Engineer: A tyrosine sits on a helix of SpoIIID, a sporulation transcriptional regulator from Eubacteriales, in the site facing our 94-residue minibinder.

The target sequence is: MEKHIHNRVLTICSYILETQATVRQAAGVFGISKSTVHKDLTDRLPSVNKELTCAVKLVLNYNKAECSSRGGKALRQKYIKQEA

The starting binder is: MSRREQARKFDQFDHEASRLLERAVREGRISPVEAYALNQFAMLSFVLVRKAKNEGEDAEAVRRSRKRRAYRRFPGSTDLVDELFEMIRRILNQ

A model of the two together, with the target as the first chain:
Amino acid sequence: MEKHIHNRVLTICSYILETQATVRQAAGVFGISKSTVHKDLTDRLPSVNKELTCAVKLVLNYNKAECSSRGGKALRQKYIKQEA
Amino acid sequence: MSRREQARKFDQFDHEASRLLERAVREGRISPVEAYALNQFAMLSFVLVRKAKNEGEDAEAVRRSRKRRAYRRFPGSTDLVDELFEMIRRILNQ
């Protein structure tokens, strides 16, 4: 793994752990695509540090649970409007 | 600041900070393990200061706060902390 990619992967990881940022938010802050952030965390981070990978996974799973809850609310509201 | 310019300035800081710390290790000013930790602290600090600047917040206050935390965490390397945090200020004001 190239040194600059290694540093980016760890810096993104540190940012997410400190701020609980979503992948989308981190992408905006770092000036890179969401897919690059996702690849950095899922494909690259495990080869750098297994403990940090586990920690980031917990934050990402928490963010997914919040997204699913919000998505469920939005869908329910949309469905209610359509029944009228 | 554009996403392309953000990525470019991040890479610029990464390159310059890495060169400084690699030289410091060769000169015996810092251990390889501590240099690695300091580099990661500085990289995150760069991102946080830039975020504050882009959001119209007091970026200098963030920089000074992170610098104070760096002094506490790396008390044997205050000269390197000074150089890195000046580098953050310089690159983000280019």

How does the binder meet that tyrosine?

Analyst: All structures and outcomes here are computed, not measured. The tyrosine is target Y15, and L44, V47, L48 and K51 of binder helix 2 lie against it. Binder helix 1 spans the site from target K3 and N7 to F30 and the loop that follows. Each round is compared with the reference, meaning the best design so far.

Engineer: Round one pairs A7Y with E22Y. Is that better, worse or a tie?

Analyst: Far worse, by prediction. On binder helix 1, A7 just grazes target F30 and G31, while E22 forms a salt bridge with target K3. The variant has no reliable pose, so its contacts are unknown. Crowding at position 7 and the lost charge at 22 are both plausible causes. The starting design remains the reference.

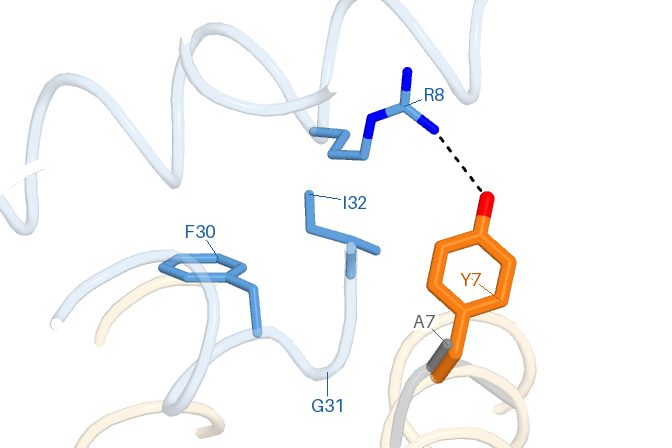
A7Y, with the old side chain gray, the new one orange, and target R8, F30, G31 and I32 blue. Here and below, any dashes link polar atoms that lie close in one sampled model; a bond that most other predictions lack is treated as absent in the text.

Engineer: How is binding affected by L48F with K51P?

Analyst: Very negatively in the prediction, so both are dropped. F48 keeps the leucine's contact with target Y15 and also reaches E18 and T19, but P51 loses the lysine's contact with Y15. Elsewhere, binder Q6 loses its hydrogen bond to target G28, binder Y36 its packing against H6, and binder R69 its salt bridge to E18. Proline may distort helix 2, though the two mutations can't be separated.

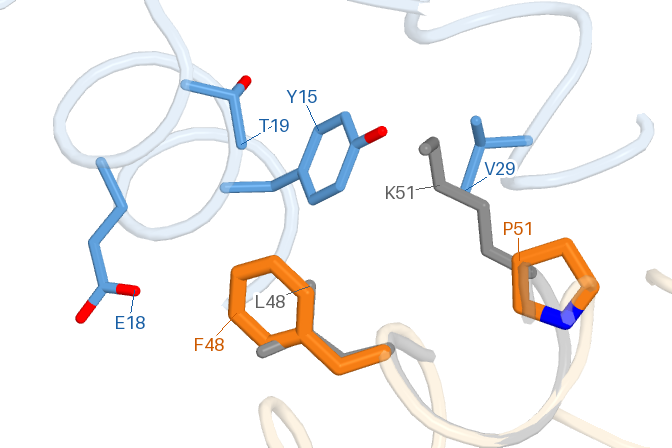
L48F and K51P beside target Y15, E18, T19 and V29.

Engineer: Does R3M enhance binding?

Analyst: No, it reduces predicted binding, and the arginine stays. At the start of binder helix 1, R3 hydrogen-bonds to the backbone of target A27 and I32 and rests on G31. Methionine lies against G31 and I32, but its side chain cannot donate those bonds, which probably explains the loss.

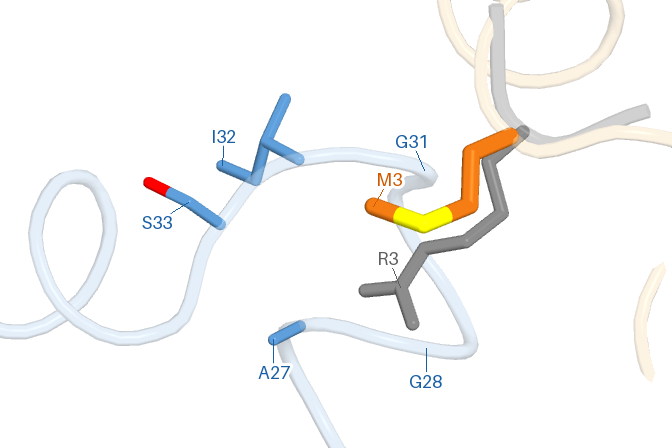
R3M with target A27, G28, G31, I32 and S33.

Engineer: If we make R73M, do we lose affinity?

Analyst: No, we are predicted to gain it, and R73M joins the reference. Position 73 is on binder helix 3, where neither arginine nor methionine makes a lasting contact with the target. The contacts don't explain this gain.

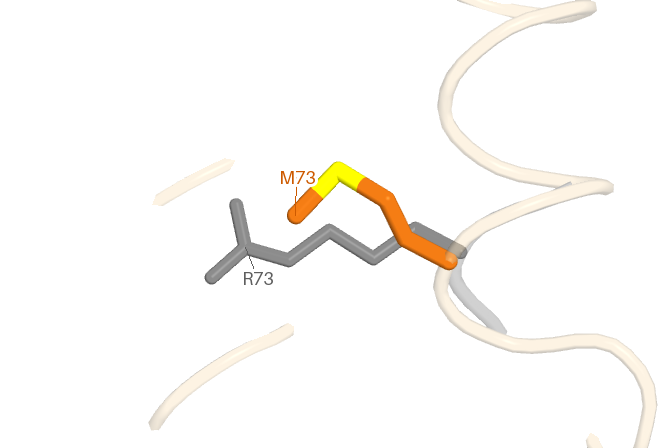
R73M, with no target residue near enough to be drawn.

Engineer: Do R3S and F10Y together do anything to binding?

Analyst: Yes, they are predicted to weaken it greatly, and neither is kept. S3 loses the arginine's backbone bond to target I32 and only brushes G31. On binder helix 1, F10 nestles against target R8, T11 and F30, whereas Y10 retains only F30. Binder D14 also stops packing against target N7, while binder L44 gains contact with target E18. From this round alone, either mutation could be responsible.

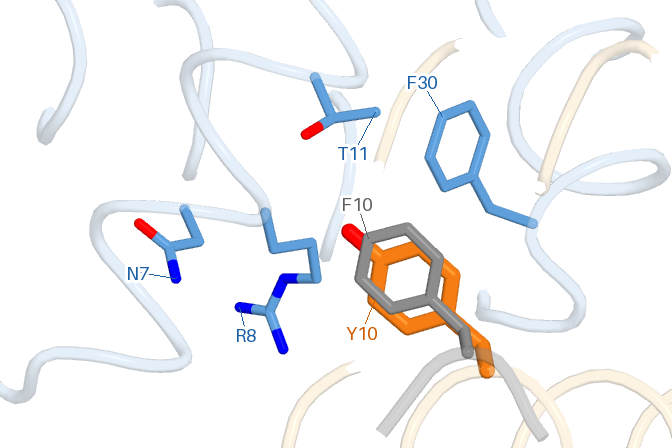
F10Y among target N7, R8, T11 and F30.

Engineer: How would you tag F10V with E22W: better, worse or tie?

Analyst: Worse, by a wide predicted margin, so the reference holds. The variant can't be placed on the target with confidence. Valine is probably too short to span target R8, T11 and F30 as phenylalanine does, and tryptophan has no charge to pair with target K3.

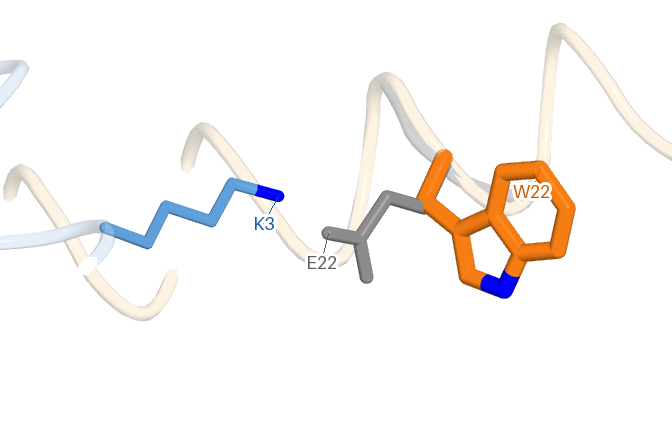
E22W near target K3, with the variant laid onto the earlier design's pose.

Engineer: What is the effect of L48K on binding?

Analyst: Strongly negative, according to the prediction, and L48 stays. The leucine lies against target Y15, and with lysine no dependable pose emerges. The likely reason is that this spot beside the ring suits a hydrophobic side chain, while a charged one is costly to shield from water.

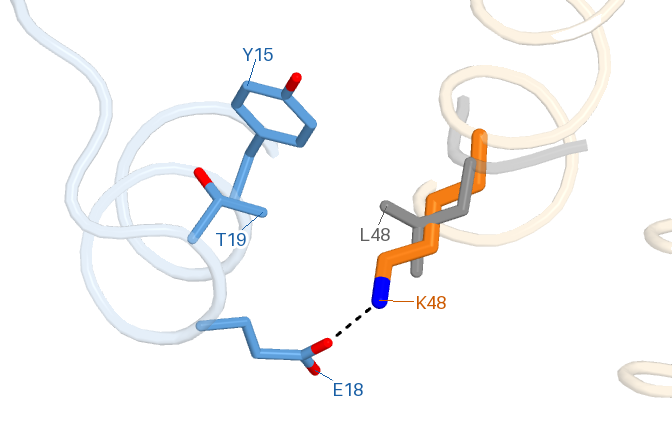
L48K next to target Y15, E18 and T19.

Engineer: Does the M43Q variant bind the target better?

Analyst: No, its modelled binding is much reduced, so it is set aside. M43, on binder helix 2, sits against target T11, as binder F10 does. The variant's placement is uncertain. Glutamine is similar in length to methionine, which suggests the trouble is a polar amide in a largely nonpolar patch.

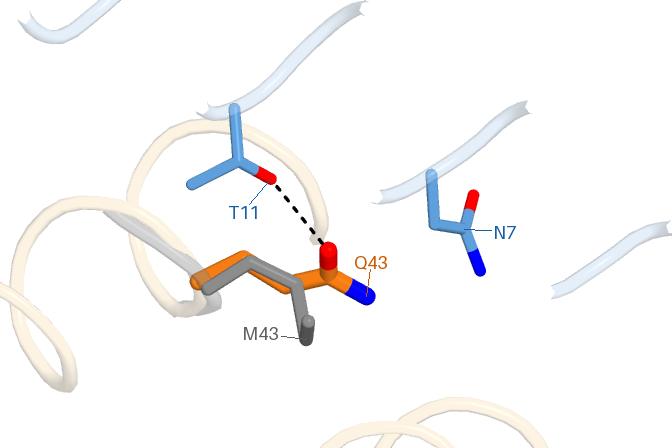
M43Q with target N7 and T11.

Engineer: Do we lose affinity with Q6E and A7F?

Analyst: Yes, predicted affinity falls steeply, and both are discarded. On binder helix 1, Q6 hydrogen-bonds to the backbone of target G28. E6 loses that bond and only skims V29, F30 and G31. F7 reaches target I32, where alanine just grazed F30 and G31, and binder R69 loses its salt bridge to target E18. Glutamate may suit the backbone carbonyls at this helix end poorly, but the bulk at position 7 could also matter.

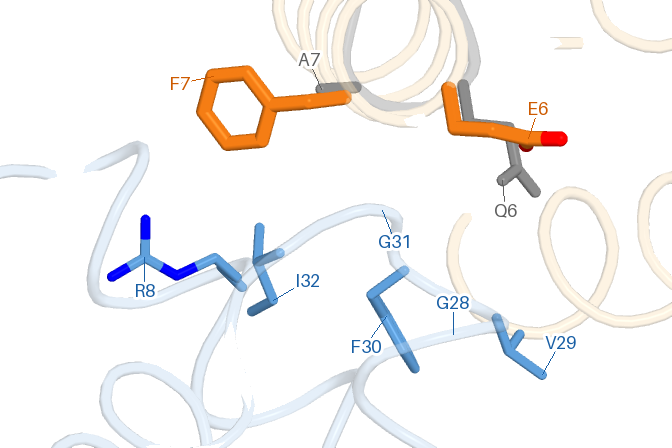
Q6E and A7F with target R8 and the stretch from G28 to I32.

Engineer: Does Q6R do anything to binding at all?

Analyst: Yes, it strengthens predicted binding, so the reference now carries Q6R and R73M. Arginine bonds to the backbone of target G28 just as glutamine does, so the contacts alone don't explain the gain. One possibility is that positive charge suits the end of this target helix, where carbonyl oxygens point outward.

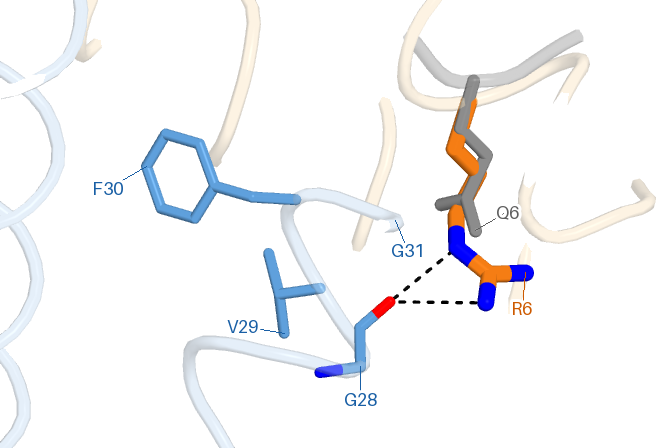
Q6R beside target G28, V29, F30 and G31.

Engineer: Now E22W alone: better, worse or tie?

Analyst: Much worse, as computed, and E22 stays. The salt bridge to target K3 disappears, and tryptophan finds no stable contact in its place. This mutation could be enough to account for the earlier loss with F10V, leaving the valine's own effect unknown.

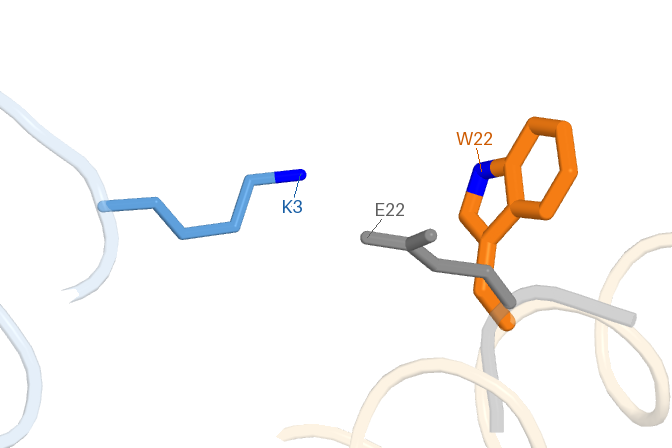
E22W and target K3.

Engineer: How does binding respond to V47F?

Analyst: It is predicted to drop sharply, so the reference is unchanged. V47, on binder helix 2, touches both target Y15 and F30. The variant yields no trustworthy pose. I infer that a compact valine fits against those rings and another ring is too large.

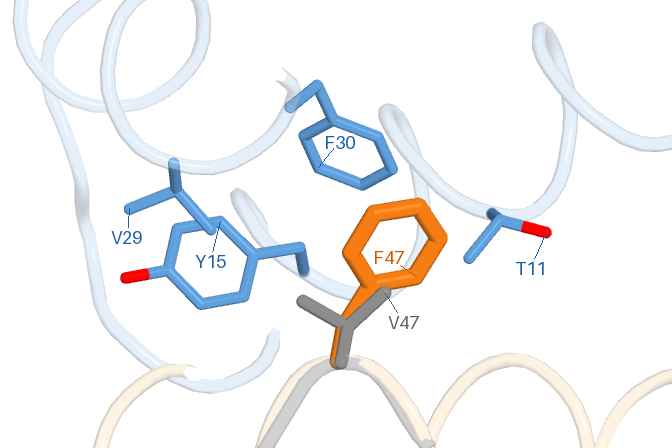
V47F with target T11, Y15, V29 and F30, the variant laid onto the earlier design's pose.

Engineer: Does combining E22M with Q40K enhance binding?

Analyst: No, it greatly reduces expected binding, and neither is carried forward. Methionine removes the charge that pairs with target K3. On binder helix 2, Q40 hydrogen-bonds to target N7 and leans on L10, and lysine may be a poor substitute for its amide. With two mutations and no reliable pose, the share of each is unclear.

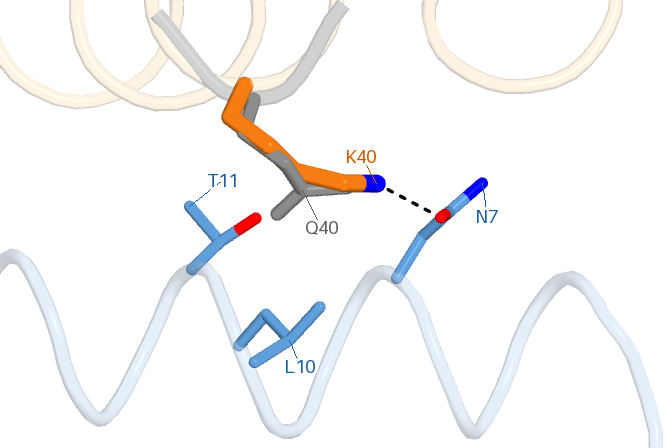
Q40K near target N7, L10 and T11.

Engineer: If we make V33E and R50M, does affinity fall?

Analyst: No, predicted affinity rises, and both enter the reference. Both lie on binder helix 2. Position 33 has no persistent target contact before or after. R50 hydrogen-bonds to the backbone of target V29, which M50 only brushes. Meanwhile binder R6 gains a bond to that V29 backbone, and binder A7 settles against target G31 as binder R3 leaves it. A small adjustment of helix 1 may underlie the gain, but neither mutation can be credited alone.

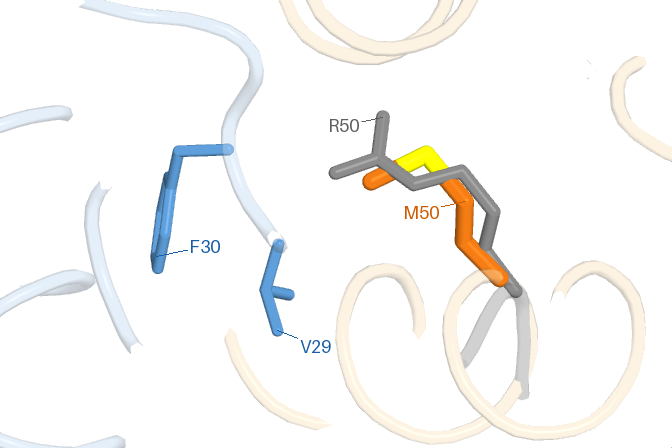
R50M beside target V29 and F30.

Engineer: Does D14S make any difference to binding?

Analyst: Not really, it's about neutral in the prediction, and the reference keeps D14. On binder helix 1, serine retains the aspartate's hydrogen bond to target N7 but not its packing. Binder S18 and N39 gain bonds to N7, while binder Y36 loses its bond to target H6. These changes may roughly cancel.

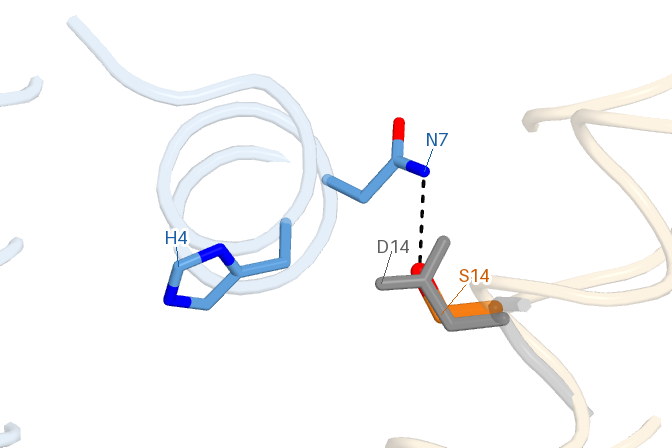
D14S with target H4 and N7.

Engineer: And F10Y by itself: better, worse or tie?

Analyst: Roughly a predicted tie, so F10 stays. Tyrosine again keeps target F30 while losing R8 and T11, and binder D14 again stops packing against target N7. Those losses appear tolerable. That points toward R3S as the cause of the earlier pair's large drop, although the reference has changed since.

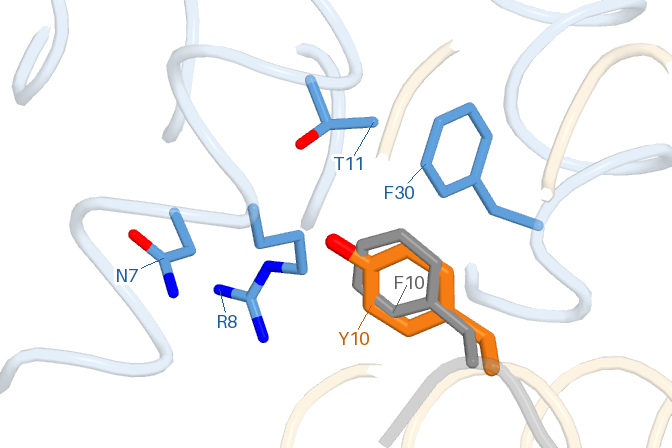
F10Y alongside target N7, R8, T11 and F30.

Engineer: Which design is best overall?

Analyst: The one carrying Q6R, V33E, R50M and R73M. Its predicted binding is far better than that of the starting design, and its interface is modelled with confidence.

Its sequence is: MSRRERARKFDQFDHEASRLLERAVREGRISPEEAYALNQFAMLSFVLVMKAKNEGEDAEAVRRSRKRRAYRMFPGSTDLVDELFEMIRRILNQ

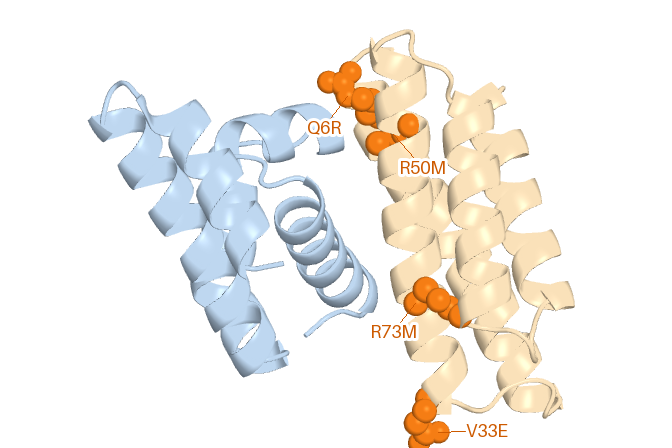
The whole final complex, with the target pale blue, the binder pale orange, and side chains that differ from the start as orange spheres.

Engineer: So what does this target want from a binder?

Analyst: The predictions favor a nonpolar center with polar anchors at both ends. In the center, binder F10, M43, L44, V47 and L48 cover target T11, Y15 and F30. Position 10 accepts phenylalanine or tyrosine, 47 appears to need a compact side chain, and 43 and 48 do better hydrophobic than as glutamine and lysine, respectively.

At one end, the predictions favor arginines at binder positions 3 and 6, donating hydrogen bonds to the backbone of target I32, G28 and V29. At the other, they favor glutamate at 22 opposite target K3. Binder position 14 can bond to target N7 as aspartate or serine. M73 and the pairing of E33 with M50 are also favored, despite little or no direct contact.

They argue against removing the anchors at binder 3 and 22, adding an amide at 43 or a charge at 48, and putting a ring at 47. Rings at 7, glutamate at 6, lysine at 40 and proline at 51 also call for caution, though each appears only alongside another mutation.